# Nanobody mutations against a glycine radical domain-containing protein

The target, a glycine radical domain-containing protein from Eubacteriales: MDKTLESFLHPHRKPNLKVRLKGFDEEFEFRQLSANEGIEVAKDSASKDLPGSLPLVPTMAAAMVKPNLRSKELQDALSEKCGHKIMEPYDALIELITDSELAELMKAYSDFVNANADFMDGVKEAKNA

The starting nanobody, with both chains numbered sequentially: QVQLQESGGGLVQAGGSLRLSCAAAGRTDSIFAMGWFRQAPGKEREFVGTMFRSIDWLYYADSVKGRFIISRDNAKNTVYLQMNSLKPEDTAVYYCAAIILNKELSKFLPYWGQGTQVTVSS

Predicted starting complex, target first:
Amino acid sequence: MDKTLESFLHPHRKPNLKVRLKGFDEEFEFRQLSANEGIEVAKDSASKDLPGSLPLVPTMAAAMVKPNLRSKELQDALSEKCGHKIMEPYDALIELITDSELAELMKAYSDFVNANADFMDGVKEAKNA
Amino acid sequence: QVQLQESGGGLVQAGGSLRLSCAAAGRTDSIFAMGWFRQAPGKEREFVGTMFRSIDWLYYADSVKGRFIISRDNAKNTVYLQMNSLKPEDTAVYYCAAIILNKELSKFLPYWGQGTQVTVSS
């Protein structure tokens, strides 16, 4: 195998994000999205007309590898629990967790994809002013 | 079920600062996030920033990062928008929104205040 080809086929990536929520026995896990996946999520977010910062939620749902939000077993269980059909990762995520848990995941995921501590430093300076 | 009242708008010169307030009343324990939006004449309503109820996290639009700061006073159920280094393009009606998650609909439902005018002169 060409050594240059091997290098491009096996990039070095940061590890998946793992988040422990108190209501669950296992960690939530997120991966990086591919460029194609990012394009598809942007279309999905636009079609949902989500207010403000909430376009992050469809992105999180697409990036989640544990639990598997595309699992038919998971979606069917959630559909039965809530009384309407769950067929998309976004809807599954919304039903699976509490609103406070969603906010915790949003913060952790935002840090994972942005890697920019200046956002939090700006918040601390405002509180002290 | 949630009532919002903004205050603190006005006229300010470029480079100046202004602090907006948004007092929430009613069923405030159901709020997922509170946020600020703005609308300039002839333009669509634009996201400014969001504060989440249950965690200490703030999220801002790129156009205001580093200049605008959201804070809260839980005792008064009030969220603030400190606007620094103001520019003429920040001129808009600023709206407070309370965002409630309705799980039955899988929708985030905004409740809006009346808005407060901010005018930045050059």

Every structure and outcome here is a computed prediction, not a measurement.

1. In the binder's CDR3, K103 rests against the target's I94 and hydrogen-bonds to the I97 backbone, while S106 grazes H84, Y90, D91 and I94. Is K103→R with S106→D predicted to improve binding, or is it a liability? It improves binding greatly and becomes the baseline. R103 adds a hydrogen bond to the target's I94 backbone and a salt bridge to D99. D106 hydrogen-bonds to H84 but sits near the acidic D91 and E95. The new bonds probably outweigh that repulsion, though neither mutation can be credited separately.

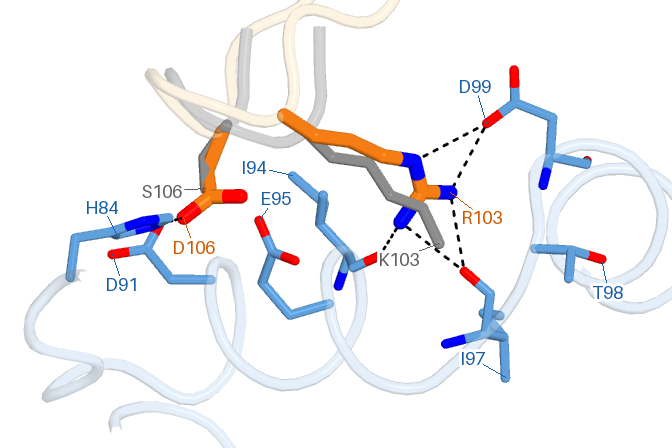
K103→R and S106→D near the target's H84, I94, I97 and D99, with old side chains gray, new ones orange and target residues blue. Each close-up shows one of several predicted models, with close polar atoms joined by dashes; a bond that most other predictions lack is treated as absent in the text.

2. The next mutant combines L58→A and L109→I, at positions with no steady target contact, with D106→Y beside the target's acidic pair. Does it match the baseline's predicted binding? Yes, it surpasses it, and all three carry forward. Y106 hydrogen-bonds to the target's H84 and E95 and reaches I86. Replacing a repelled charge with a broad ring is the likeliest explanation, although it isn't tested alone.

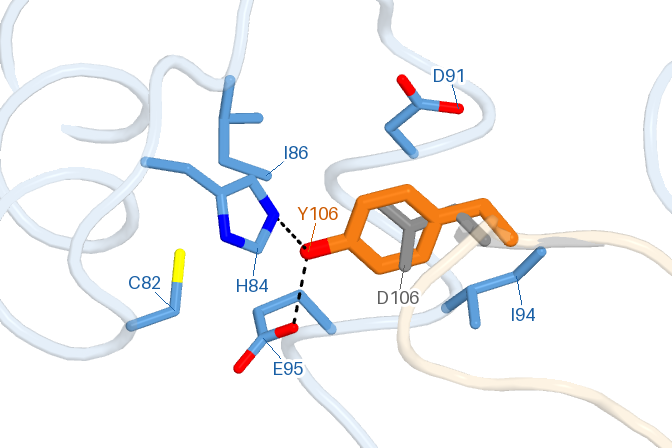
D106→Y with the target's H84, I86, D91, I94 and E95.

3. In CDR3, L101 touches the target's I94, and F108 nestles among L50, L54, V57 and L102. How would L101→A with F108→Y change predicted engagement? It weakens it sharply. A101 loses its contact, and Y108 gives up the target's L50 and V57 while gaining I94 and a hydrogen bond to D99. Lost hydrophobic packing at either position could be responsible.

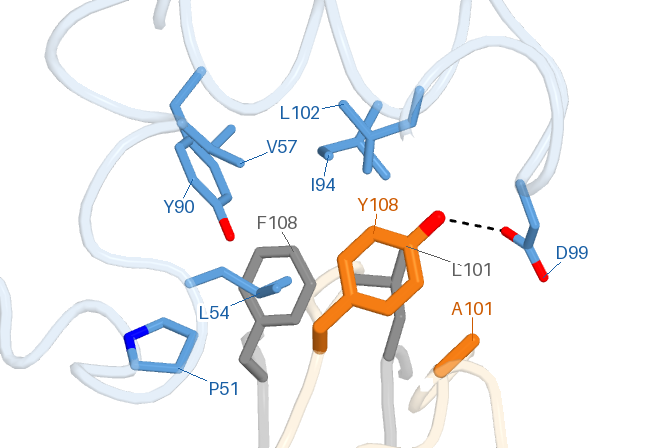
L101→A and F108→Y with the target's L54, V57, I94, D99 and L102.

4. The binder's A58 has no steady contact, Y106 spreads across the target's H84, I86, D91, I94 and E95, and P110 skims P51. Do A58→T, Y106→S and P110→A together help or hurt predicted binding? They hurt badly. Contacts at 58 and 110 are unchanged, but S106 only brushes the target, so the missing ring and its hydrogen bonds are the main suspects.

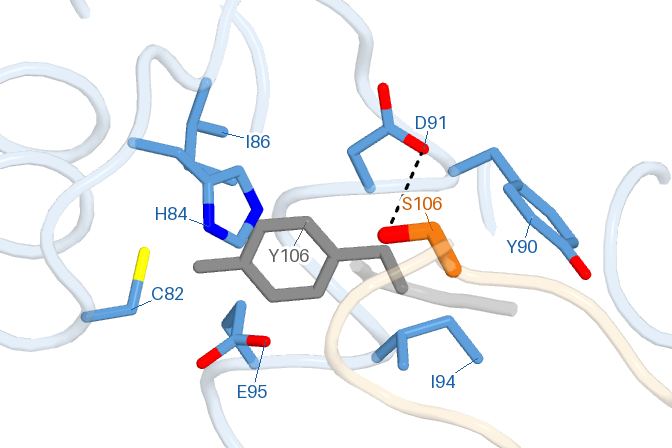
Y106→S with the target's H84, I86, Y90, D91 and E95.

5. F108→P replaces the binder's ring among the target's L50, L54, V57 and L102. Does this mutant keep up with the baseline? No, its predicted binding falls short. Proline retains only L54. It is probably too small to cover this hydrophobic patch, and may also constrain the loop.

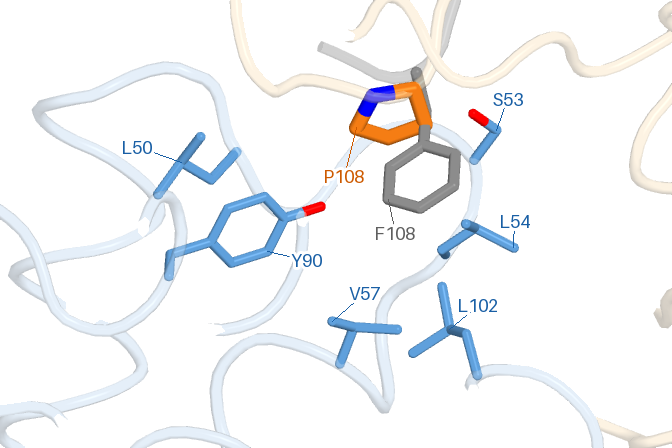
F108→P with the target's L50, L54, V57 and L102.

6. The binder's F52, in CDR2, touches the target's M106, while I99 meets P51 and F108 covers the hydrophobic patch. What would F52→Y, I99→N and F108→E do to predicted engagement? They weaken it greatly. The mutant has no reliable modelled placement, so there are no contacts to interpret. Burying glutamate among leucines would be costly, but any of the three could contribute.

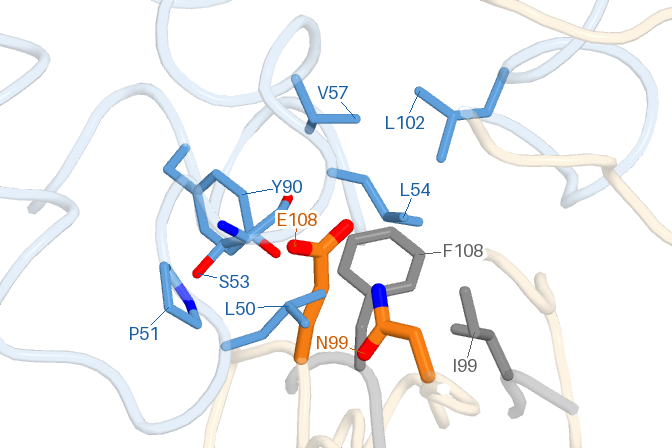
I99→N and F108→E with the target's L50, P51, L54 and V57.

7. L101→H changes the binder's leucine against the target's I94. Is that a predicted gain or a liability? It's a liability. Histidine hydrogen-bonds to the target's D99 instead, the binder shifts, and its R103 loses its hold on I94 and I97. The new polar contact seems a poor trade for that anchoring.

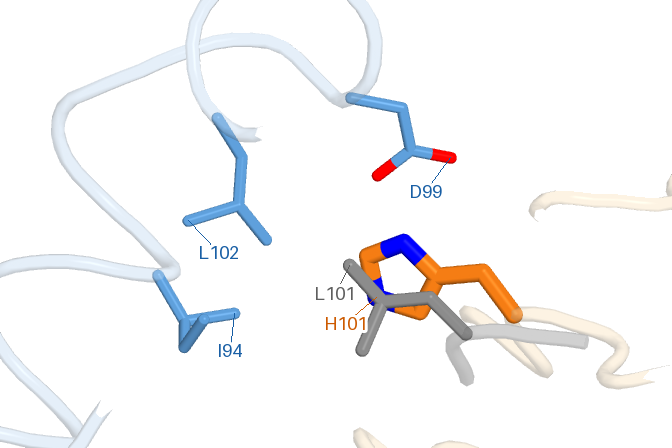
L101→H with the target's I94, D99 and L102.

8. In CDR2, I55 lies along the target's A103, E104 and K107. Is I55→W predicted to bind at least as well as the baseline? No, it binds less well. Tryptophan keeps A103 and E104 but loses K107, suggesting that the compact, branched isoleucine fits this helix face better.

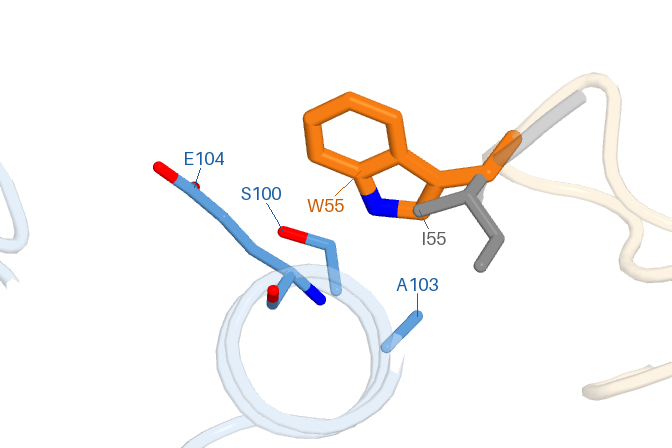
I55→W near the target's S100, A103 and E104, with the old binder laid onto the new pose.

9. P110→L changes a CDR3 residue that just skims the target's P51. How does predicted engagement respond? It strengthens, and this mutant becomes the baseline. Leucine lightly touches the target's P51 and L54, and the binder's T50 gains a hydrogen bond to S53. Such faint contacts explain little, so the benefit may come from how the loop settles.

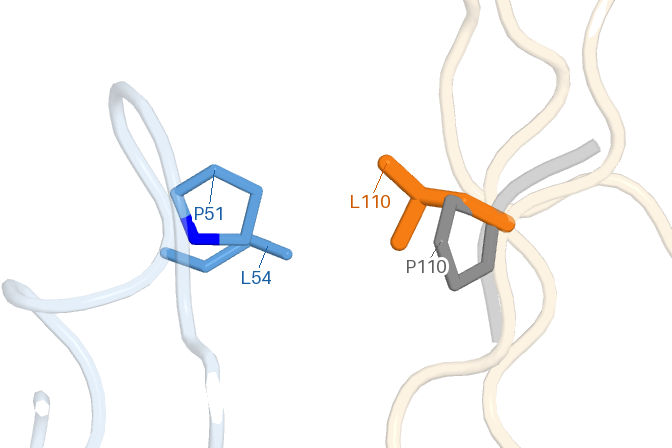
P110→L with the target's P51 and L54.

10. In CDR2, F52 leans on the target's M106, and Y59 on S53 and L56. Does F52→S with Y59→M raise or lower predicted binding? It lowers it. S52 merely grazes the target's A103, and M59 keeps S53 but loses L56. Both aromatic rings are gone, and either loss could matter.

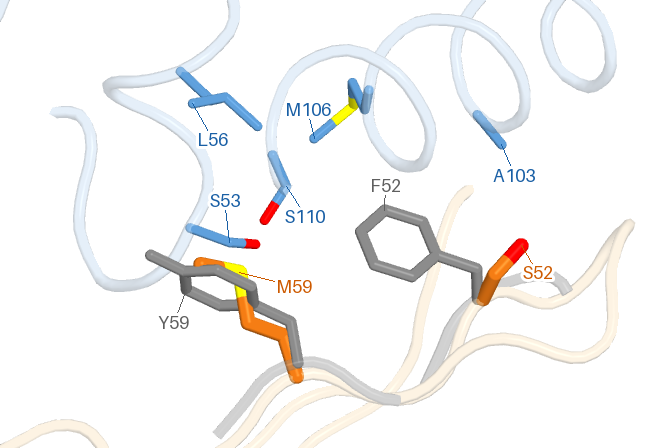
F52→S and Y59→M with the target's S53, L56, A103 and M106.

11. The binder's R103 engages the target's I94, I97, T98 and D99, while Y106 hydrogen-bonds to H84 and E95. Does R103→K with Y106→D clear the baseline's bar? No, it is predicted to fall short. Lysine keeps the backbone bonds and salt bridge, losing only T98. Aspartate loses I86 and the bond to E95, and again faces like charges, making it the likelier cause.

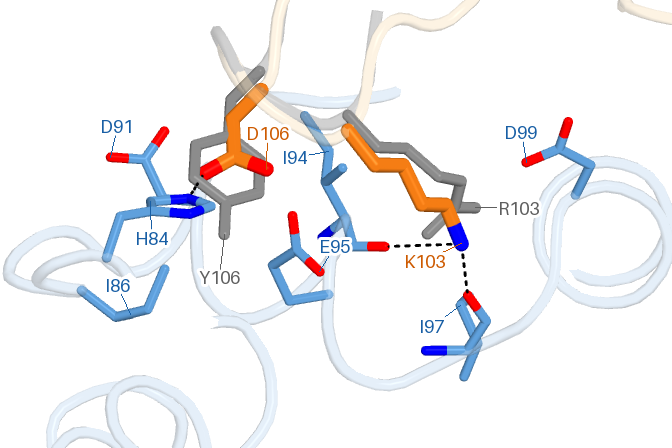
R103→K and Y106→D with the target's H84, D91, E95, I97 and D99.

12. W57 in CDR2 spans the target's M106, K107 and S110, and I99 in CDR3 now touches L54. How would W57→Y with I99→V alter predicted engagement? It weakens it greatly. Y57 keeps only K107 of those partners and hydrogen-bonds to D111, V99 loses steady contact, and the binder repositions. Both smaller side chains may leave too little hydrophobic surface to hold it in place.

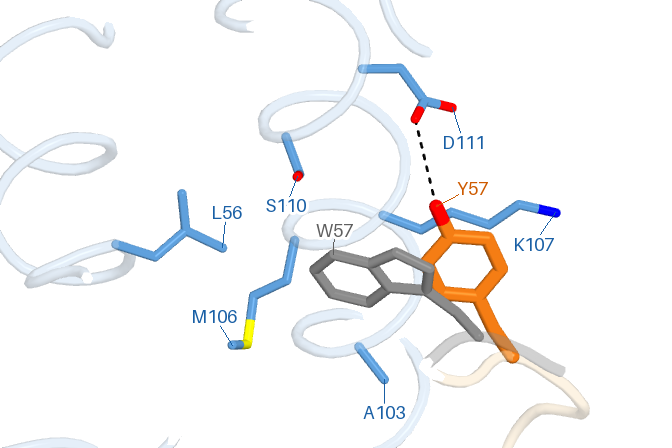
W57→Y with the target's M106, K107, S110 and D111.

13. F52→P removes the binder's ring from the target's M106. Does predicted binding benefit or suffer? It suffers. Proline touches the target's A103 instead, while the binder's T50 and Y59 lose S53 and its I99 loses L54. The phenylalanine may help seat the surrounding residues as well as making its own contact.

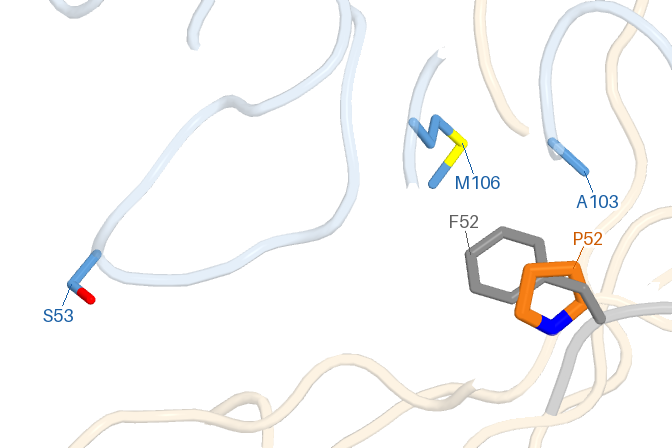
F52→P with the target's S53, A103 and M106.

14. The binder's F52 meets the target's M106, and nearby S54 meets S100. Can F52→L with S54→G equal the baseline? No, predicted binding falls far short. L52 moves to the target's A103, and G54 has no steady partner. The binder slides, its framework leaving the target's P51 and G52 and picking up M120. A missing ring or a looser CDR2 could explain the drift.

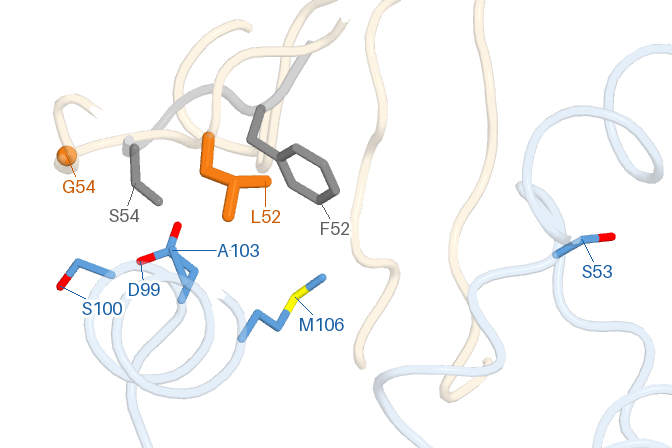
F52→L and S54→G with the target's S100, A103 and M106.

15. L110→F enlarges a binder residue lightly touching the target's P51 and L54. What happens to predicted engagement? It weakens. The ring presses against the target's L50 and P51, but the binder's T50 and Y59 lose S53, and its I99 loses L54. Extra bulk here seems to disturb the fit elsewhere.

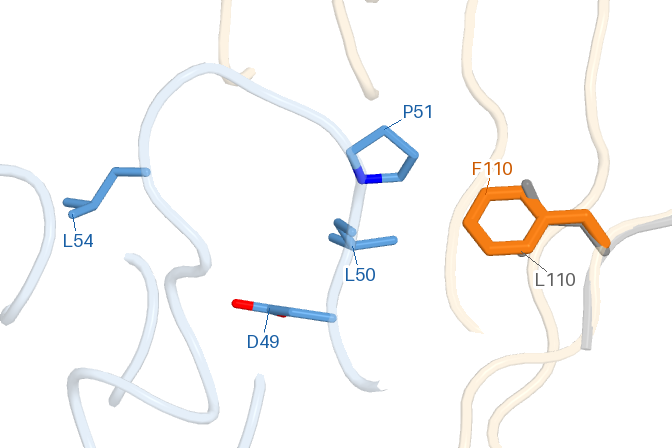
L110→F with the target's L50, P51 and L54.

16. I55→N puts a polar side chain where the binder meets the target's A103, E104 and K107. Is it predicted to be an asset or a liability? It's a large liability. Asparagine only brushes A103 and E104, the binder moves, and even its CDR3 loses some packing. Together with the tryptophan mutant, this suggests that both shape and hydrophobicity matter here.

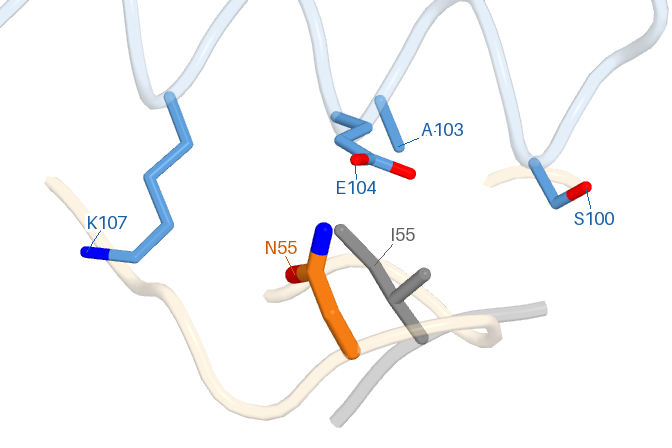
I55→N with the target's A103, E104 and K107.

17. R103→G removes the binder side chain that bonds to the target's I94 and I97 backbone and pairs with D99. Does predicted binding hold up? No, it falls far below the baseline. Glycine just grazes the target's E95. The binder's R53 picks up the salt bridge to D99, but that apparently cannot replace the backbone bonds and packing.

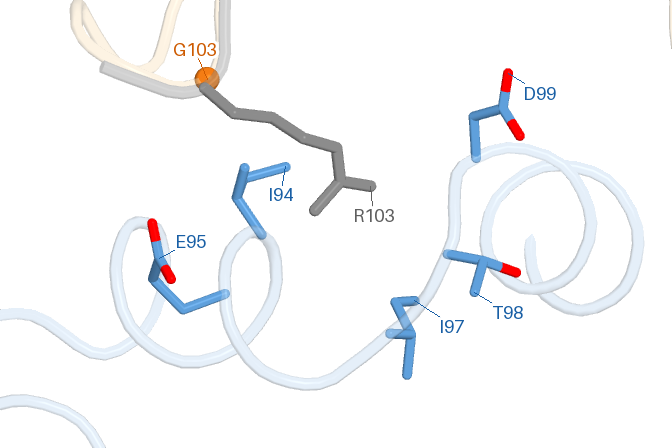
R103→G with the target's I94, E95, I97 and D99.

18. The binder's Y59 touches the target's S53 and L56, R103 anchors around D99, and Y106 spans H84 to E95. How would Y59→F, R103→N and Y106→H change predicted engagement? They weaken it. F59 keeps its contacts, but N103 makes only glancing ones. H106 hydrogen-bonds to the target's Y90, D91 and E95 while losing H84 and I86. The shortened residue 103 is a plausible cause, though it isn't isolated here.

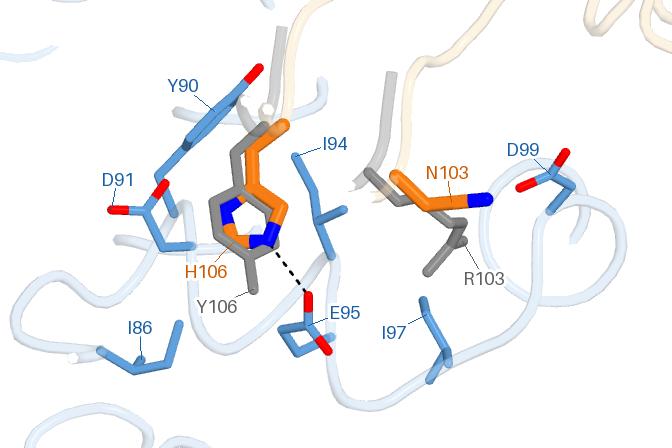
R103→N and Y106→H with the target's Y90, D91, I94, E95 and D99.

The best design is mutant 9, which carries L58→A, K103→R, S106→Y, L109→I and P110→L. It is predicted to bind far better than the starting nanobody, with a confidently modelled interface: QVQLQESGGGLVQAGGSLRLSCAAAGRTDSIFAMGWFRQAPGKEREFVGTMFRSIDWAYYADSVKGRFIISRDNAKNTVYLQMNSLKPEDTAVYYCAAIILNRELYKFILYWGQGTQVTVSS

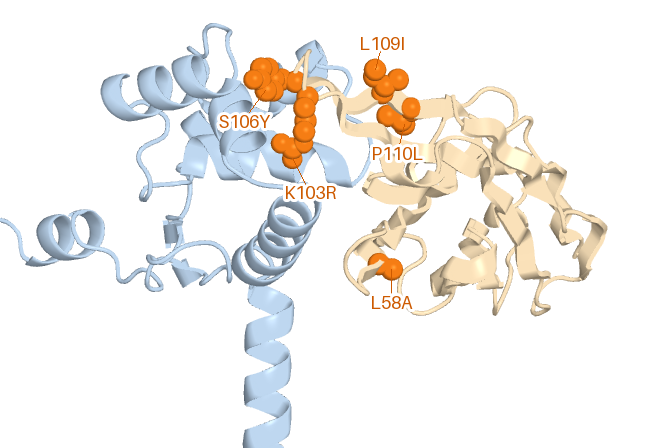
The whole final complex, with the target pale blue, the binder pale orange and side chains that differ from the start as orange spheres.

So what does this target want? In CDR3, the predictions favor a long, positive side chain at 103, as in the final arginine, to reach the target's D99 and the I94 and I97 backbone. At 106 they favor tyrosine, which can both pack and hydrogen-bond around H84, I86 and E95. Hydrophobic residues complete the loop: L101 against the target's I94, F108 among L50, L54 and V57, and a medium-sized leucine at 110.

In CDR2, the predictions favor F52 against the target's M106 and I55 along A103, E104 and K107. The binder's W57, Y59 and I99 also look worth keeping, though they were only changed alongside other residues.

The predictions argue against an acid at 106, a short side chain at 103, proline at 52 or 108, and polar replacements at 55 or 101. Bulkier rings at 55 and 110 also fare worse, and a new hydrogen bond is no bargain if it costs the packing around it.